The target was a MarR family transcriptional regulator from Thermoprotei, possibly a single domain of it.

Target sequence: MGDRRKQYPDLSDEEYKVLTYFMSNVSVGEILAVRELESIMGLKEPRRIIESLIEKGYIERGSGCYNLSRKKFPRS

Starting nanobody, numbered sequentially along the chain: QVQLQESGGGLVQAGGSLRLSCAVSGIDISDDNIYWYRQAPGKQRELVAIIFTDDKPAYADSAKGRFTISRDNTKNTVYLQMDNLKPEDTAVYYCNALELYGGYWGQGTQVTVSS

Folding the sequences together gives this model.
């Protein structure tokens, strides 16, 4: 309880920050996502972090957007 | 069953203040980051503020110095205090949490700032 960070021991702190961003807004335009991650969450190279999450199966690339994985995070 | 209810919006003159509330039921808000977003007509929904589980906030550049996010765990409620409001702050404001909602967006609360 209260330890969601511990559920993702395979993620760096930066990767976890990005994952939680997409947990709050499950489909975000690519340009807006990069801008918000840089300016609000203070991440210098958010595209690289997003690509790592894609490789790990947490994020999926859509048409001009990034989506939180429906496989790892089923929606009801 | 998890629900979020935004309230506190309204019509206000430029320079005025509003306090938005996000009342949550079905989960404990101390366990998750809580996010305020806004969406103006014809624009993408954009992030305004975050309160992290350690109570540290983060703000969009448009909100810094004017908006303050806070939480009251005893009421399971998150607030967005908005001061020195500008016409460009006019939007529907939404709160959201991590994955528990799967990207669910409620009605939001309308903020209208007149010049």
């Amino acid at each position: 309880m209260g330890d969601r960070r511990k559920q993702y021991p395979d993620l760096s702190d930066e990767e976890y920050k990005v994952l939680t961003y997409f947990m709050s807004n499950v489909s975000v335009g690519e340009i807006l996502a990069v801008r918000e991650l840089e300016s609000i969450m203070g991440l210098k190279e958010p595209r690289r972090i997003i690509e790592s999450l894609i490789e790990k199966g947490y994020i999926e690339r859509g048409s001009g957007c990034y989506n939180l994985s429906r496989k790892k995070f089923p929606r009801s | 069953q998890v629900q979020l209810q935004e309230s506190g919006g309204g019509l206000v003159q430029a320079g005025g203040s509003l306090r938005l509330s996000c009342a949550v039921s079905g989960i404990d808000i101390s366990d998750d980051n809580i996010y305020w977003y806004r969406q103006a007509p014809g624009k993408q929904r954009e992030l305004v503020a975050i309160i992290f589980t350690d109570d540290k906030p983060a703000y969009a550049d448009s909100a810094k110095g004017r908006f303050t996010i806070s939480r009251d765990n005893t009421k399971n409620t998150v607030y967005l205090q908005m001061d020195n409001l500008k016409p460009e702050d006019t939007a529907v404001y939404y709160c959201n949490a991590l994955e528990l909602y799967g990207g669910y967006w409620g009605q939001g609360t309308q903020v209208t700032v007149s010049s």

All structures and binding changes here came from computational prediction rather than experiment.

The predicted interaction between the target and the Y35R+E99I+G103F variant suffered badly. In the parent sequence, Y35 in CDR1 rested against target S24, while in CDR3, E99 formed a salt bridge with target R4 and G103 grazed target V26. Isoleucine could not keep that charge pairing, but the variant had no reliable bound structure in which to trace the damage.

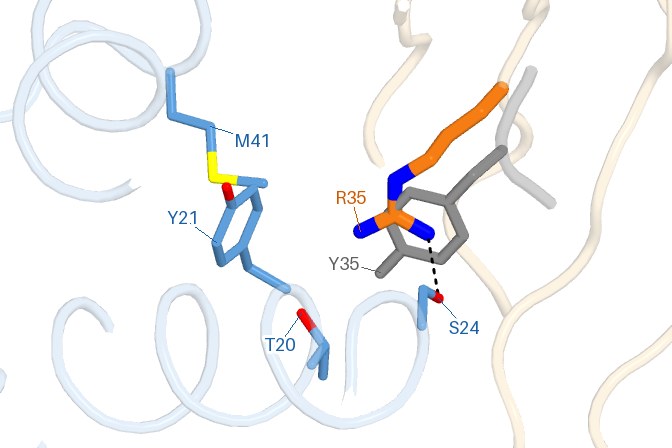
Y35R near target T20, Y21, S24 and M41, with the old side chain gray, the new one orange and target residues blue. Dashes in these pictures mark polar contacts in a single prediction; the text counts only contacts that most of the models share.

What happened to modelled binding with D32E+Y35T+L100D was that it went down sharply. The edits lengthened the CDR1 acid paired with target R4, shrank the side chain beside target S24, and put a charge at CDR3 position 100, which had no lasting contact. No dependable complex emerged, leaving the cause open.

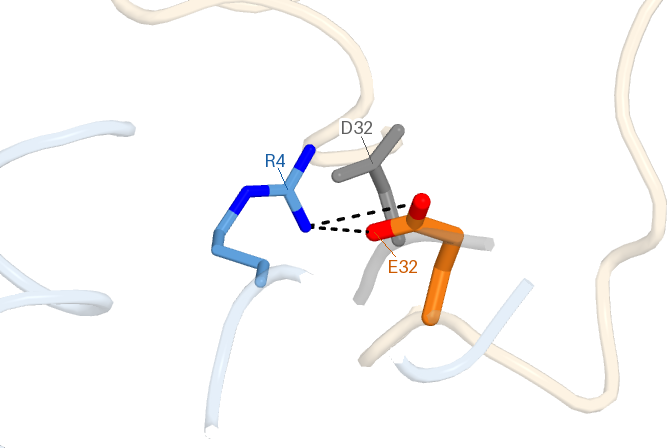
D32E beside target R4.

Y35F+I50L+F52N was expected to weaken the complex greatly. Y35 lost only its hydroxyl, and in CDR2, I50, which lay against target M41, changed only its branching. F52 had held no consistent contact. Although two of the edits were chemically mild, the binder could no longer be placed with confidence.

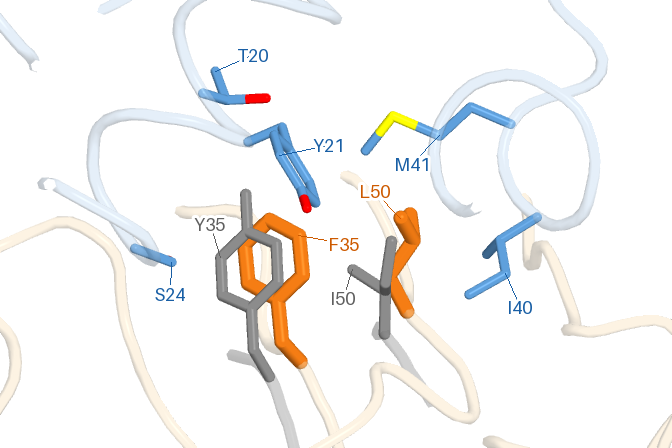
Y35F and I50L with target T20, Y21, S24, I40 and M41.

With I50M+N96F+G103R, the predicted affinity of the binder for the target fell steeply, and no convincing complex formed. N96 in CDR3 had hydrogen-bonded to the backbone of target S24, which a phenylalanine side chain cannot do. That loss may have mattered, as may a flexible methionine beside target M41 or a bulky arginine in place of G103.

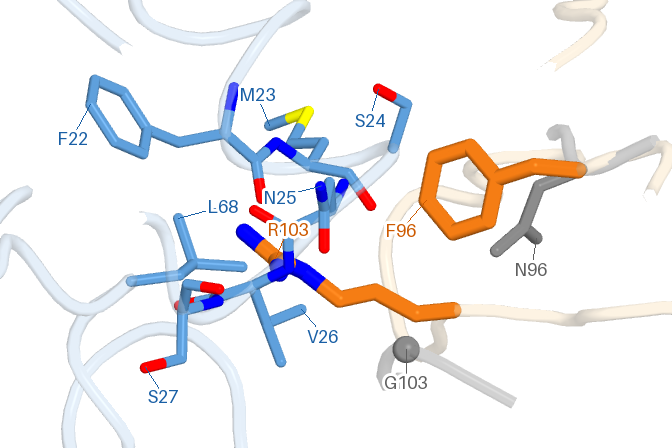
G103R and N96F, overlaid on the parent's pose, near target M23, S24, N25 and V26.

With F52Y+L98V+E99D, predicted binding improved, and this design became the parent sequence. Y52 now leaned against target K17, whose long aliphatic stem suits an aromatic ring. L98 had touched target R4, T20 and M23, whereas the smaller V98 settled against target M23 and S24. D99 traded the salt bridge to target R4 for a backbone hydrogen bond. Elsewhere, binder A58 met target I40, and binder N96 added contact with target S24. A closer fit seemed plausible, though no single edit could be credited.

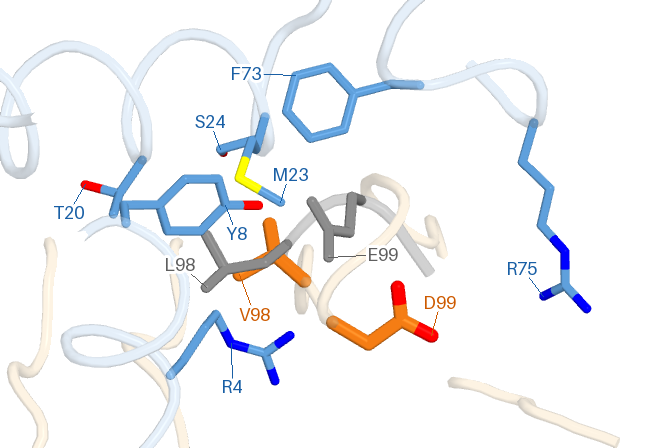
L98V and E99D among target R4, T20, M23 and S24.

Consider D32T+I50L+D99L, which worsened computed binding by a wide margin. T32 only brushed target R4, where D32 had made a salt bridge, and L99 kept the backbone hydrogen bond to that arginine. I50 had covered target I40 and M41, but L50 hardly reached I40, suggesting that shape mattered here as well as hydrophobicity. Binder Y35 also lost its contacts with target T20 and S24, and the hydrogen bond from framework Y37 moved from target S24 to N25.

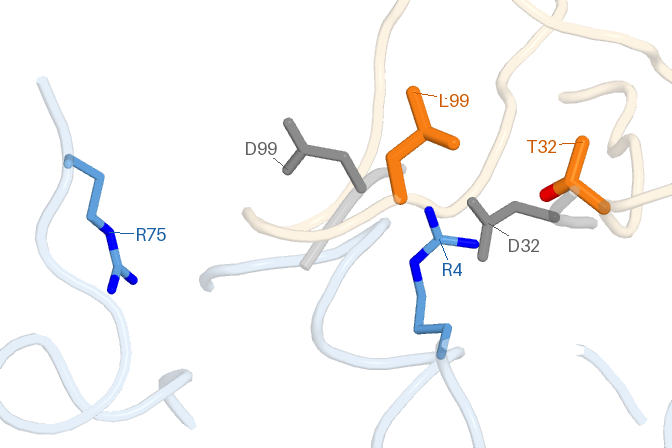
D99L and D32T near target R4 and R75.

The modelled interaction between the target and the D31Y+Y35R+L100H variant suffered heavily, leaving no trustworthy structure. D31 in CDR1 had skimmed target M1 and G2, and L100 had lain along target R4. Y35 had contacted target S24 and hydrogen-bonded to the backbone of target T20. Every design replacing Y35 had now done badly, though always with other edits present.

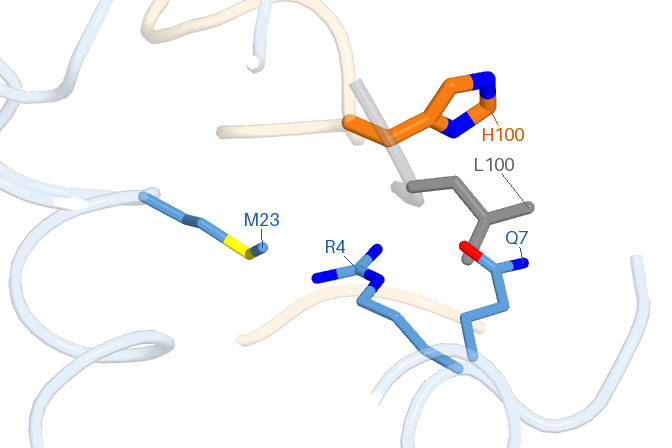
L100H near target R4, Q7 and M23.

What happened to predicted binding with A58G was that it dropped a long way. The methyl group of this CDR2 alanine had sat against target I40, which glycine scarcely touched. Binder Y35 and Y37 rearranged their hydrogen bonds, and binder D32 gained one to target Y16, without making up the loss. The lone edit suggested that even a small nonpolar contact with target I40 counted, although glycine may also have loosened the backbone.

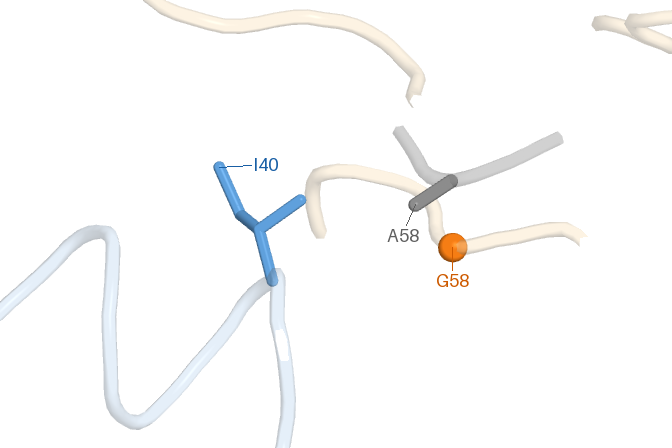
A58G beside target I40.

D32N+D99F+L100G was expected to strengthen the complex, and it was carried forward as the parent sequence. All three positions had engaged target R4. Now N32 had no salt bridge and just grazed target M1, F99 lay against that methionine, and G100 only brushed target R4 and M23. The binder shifted, bringing V98 against target T20 and framework W105 against target S24.

Pairing a ring with methionine may have helped, and glycine may have let CDR3 bend differently. Binder Y35 again lost target T20 and S24, and binder Y37 again switched to target N25, so those changes alone were unlikely to explain the earlier setbacks.

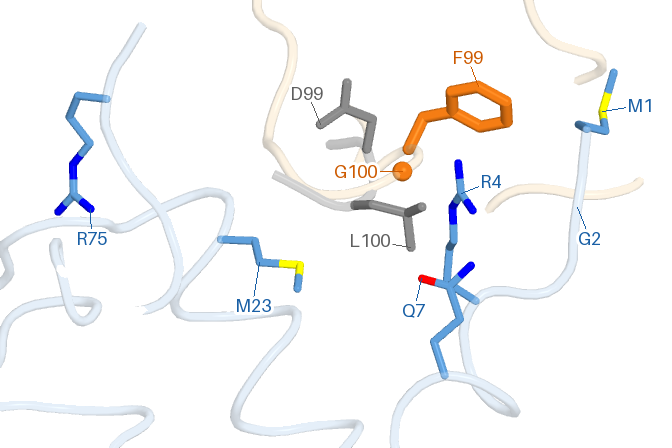
L100G and D99F with target M1, R4, Q7 and M23.

With G100I+G102M+G103D, the computed affinity fell drastically. These three CDR3 glycines had all been close to target M23, and G103 shared a backbone-to-backbone hydrogen bond with it. Adding side chains may have crowded the loop or restricted its shape, but there was no credible complex to check this against.

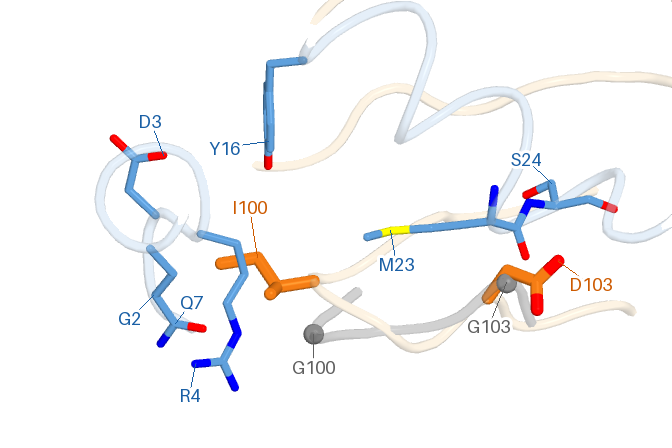
G103D and G100I, overlaid on the parent's pose, near target R4, Q7, M23 and S24.

With I27W+Y59Q+G100I, predicted binding weakened severely, and the binder found no settled position. I27 in CDR1 had made no regular contact, and Y59 in CDR2 had only skirted target S39 and I40. G100I had now appeared in two poor designs, hinting that a rigid, branched residue was unsuited to this spot near target R4.

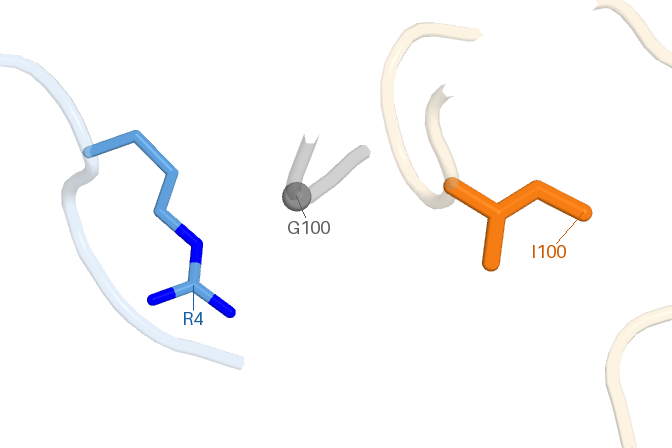
G100I, overlaid on the parent's pose, beside target R4.

Consider Y59F+F99S+Y101F, which left modelled binding about the same and was not kept. F59 remained in faint contact with target I40, while S99 gave up the contact with target M1. In CDR3, Y101 had touched target Q7 and Y8 and hydrogen-bonded to Q7; F101, lacking the hydroxyl, lay against target R4 instead. Either the lost contacts were worth little or the new one offset them.

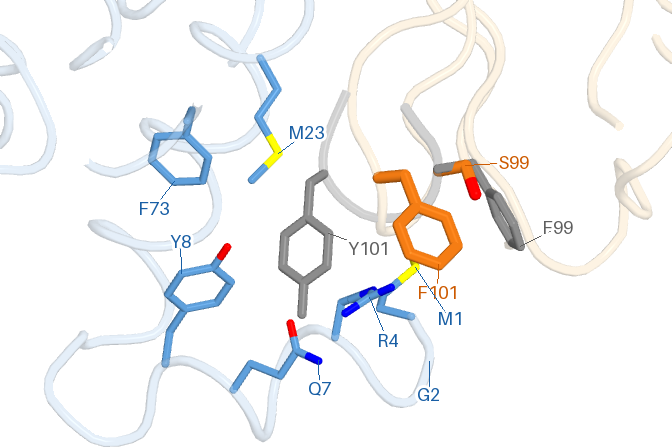
Y101F and F99S near target M1, R4, Q7 and Y8.

The predicted interaction between the target and the I50S variant suffered greatly. Binder I50 had pressed against target I40, and with a small polar serine there, no reliable complex was found. Because the edit stood alone, it gave good reason to think that this patch needed a substantial hydrophobic partner.

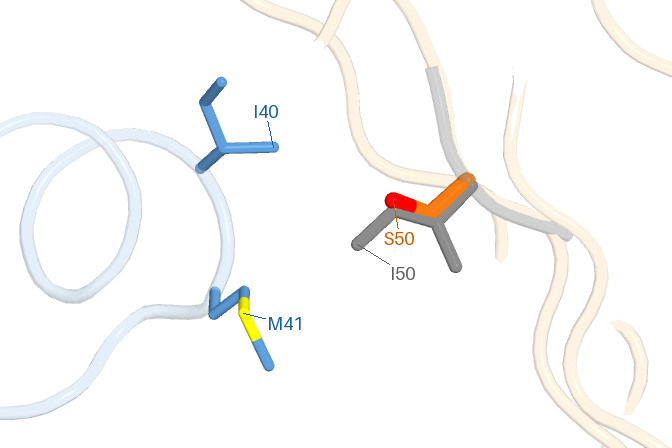
I50S, overlaid on the parent's pose, near target I40 and M41.

What happened to computed binding with D31E+Y52G+Y59L was that it went far down. E31 only grazed target M1, where D31 had made firmer contact. G52 lost the tyrosine's light touch on target K17 and M41, while L59 stayed as peripheral as Y59. Framework Q44 left target L32, although binder Y35, L47 and I50 gained contacts. These modest shifts did not explain so large a decline.

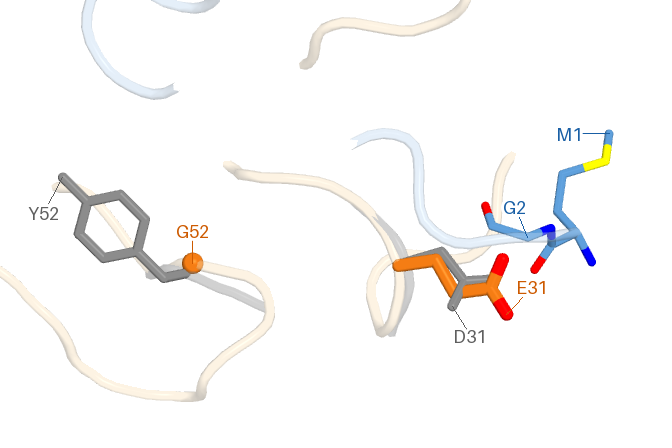
D31E near target M1 and G2, with the parent binder overlaid on the new pose.

Y59A+F99I+G102A was expected to weaken the complex considerably. The edits removed the rings beside target I40 and M1 and added a methyl group near target M23. With no dependable structure for the variant, their effects could not be separated.

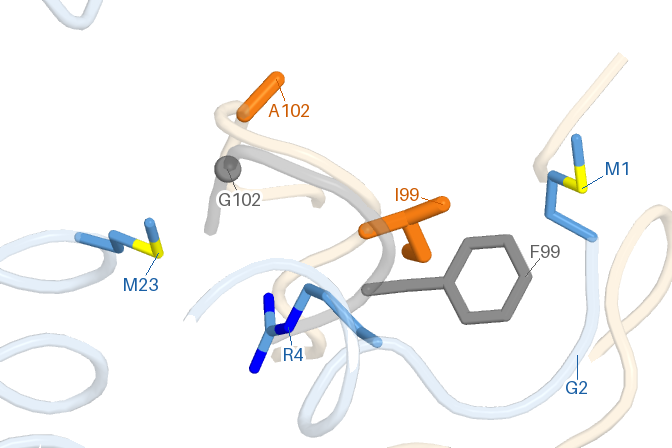
F99I and G102A near target M1, G2, R4 and M23.

With G102L, the predicted affinity rose, and the edit was kept. The leucine itself only brushed target M23, as glycine had, along with target R75. The clearer change was next door, where binder Y101 now nestled against target M23 and P74 and hydrogen-bonded to the backbone of P74. Leucine therefore probably helped by positioning its neighbor. It also showed that position 102 could take a side chain, despite the poor designs containing G102M and G102A.

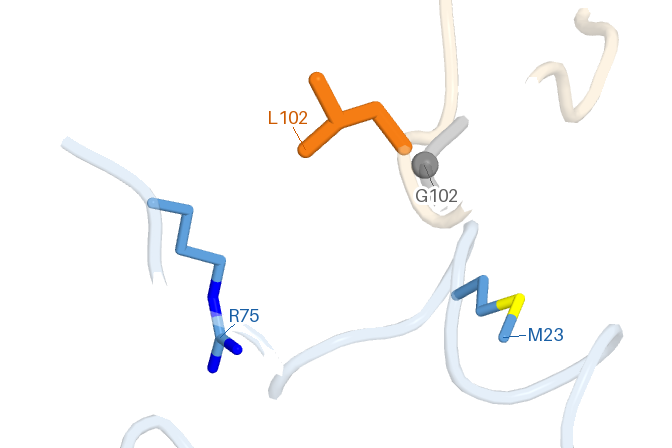
G102L near target M23 and R75.

That design was the best overall, carrying D32N+F52Y+L98V+E99F+L100G+G102L relative to the start, with a confidently modelled interface and far better predicted binding.

Final sequence: QVQLQESGGGLVQAGGSLRLSCAVSGIDISDNNIYWYRQAPGKQRELVAIIYTDDKPAYADSAKGRFTISRDNTKNTVYLQMDNLKPEDTAVYYCNAVFGYLGYWGQGTQVTVSS

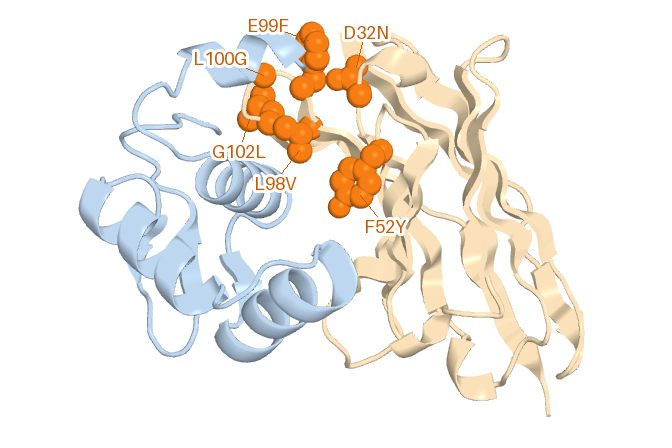
The final complex, with the target pale blue, the binder pale orange and side chains that differ from the start as orange spheres.

The predictions favored a binder that covered two regions of the target. Around target I40, they favored nonpolar side chains at binder L47, I50, A58 and A60, with single edits supporting isoleucine over serine at 50 and alanine over glycine at 58. Nearby, the backbone of binder L47 hydrogen-bonded to target E36, and binder Q44 and Y52 rested against target L32 and K17, respectively.

Around target M23 to N25, the predictions favored a mix of close packing and hydrogen bonds. Binder Y37 and N96 supplied polar groups for target N25 and S24, and binder W105 laid a ring against target S24. Target M23 was met by the compact binder V98, the backbone of binder G103 and the ring of binder Y101, which also reached target F73 and P74 once leucine occupied position 102. Salt bridges to target R4 appeared dispensable, and so did the contact between binder F99 and target M1.

The clearest thing to avoid was stripping nonpolar contact from target I40. Replacing binder Y35, N96 or G103, or putting isoleucine at position 100, also went with large predicted losses, although those edits were only ever tested in combination.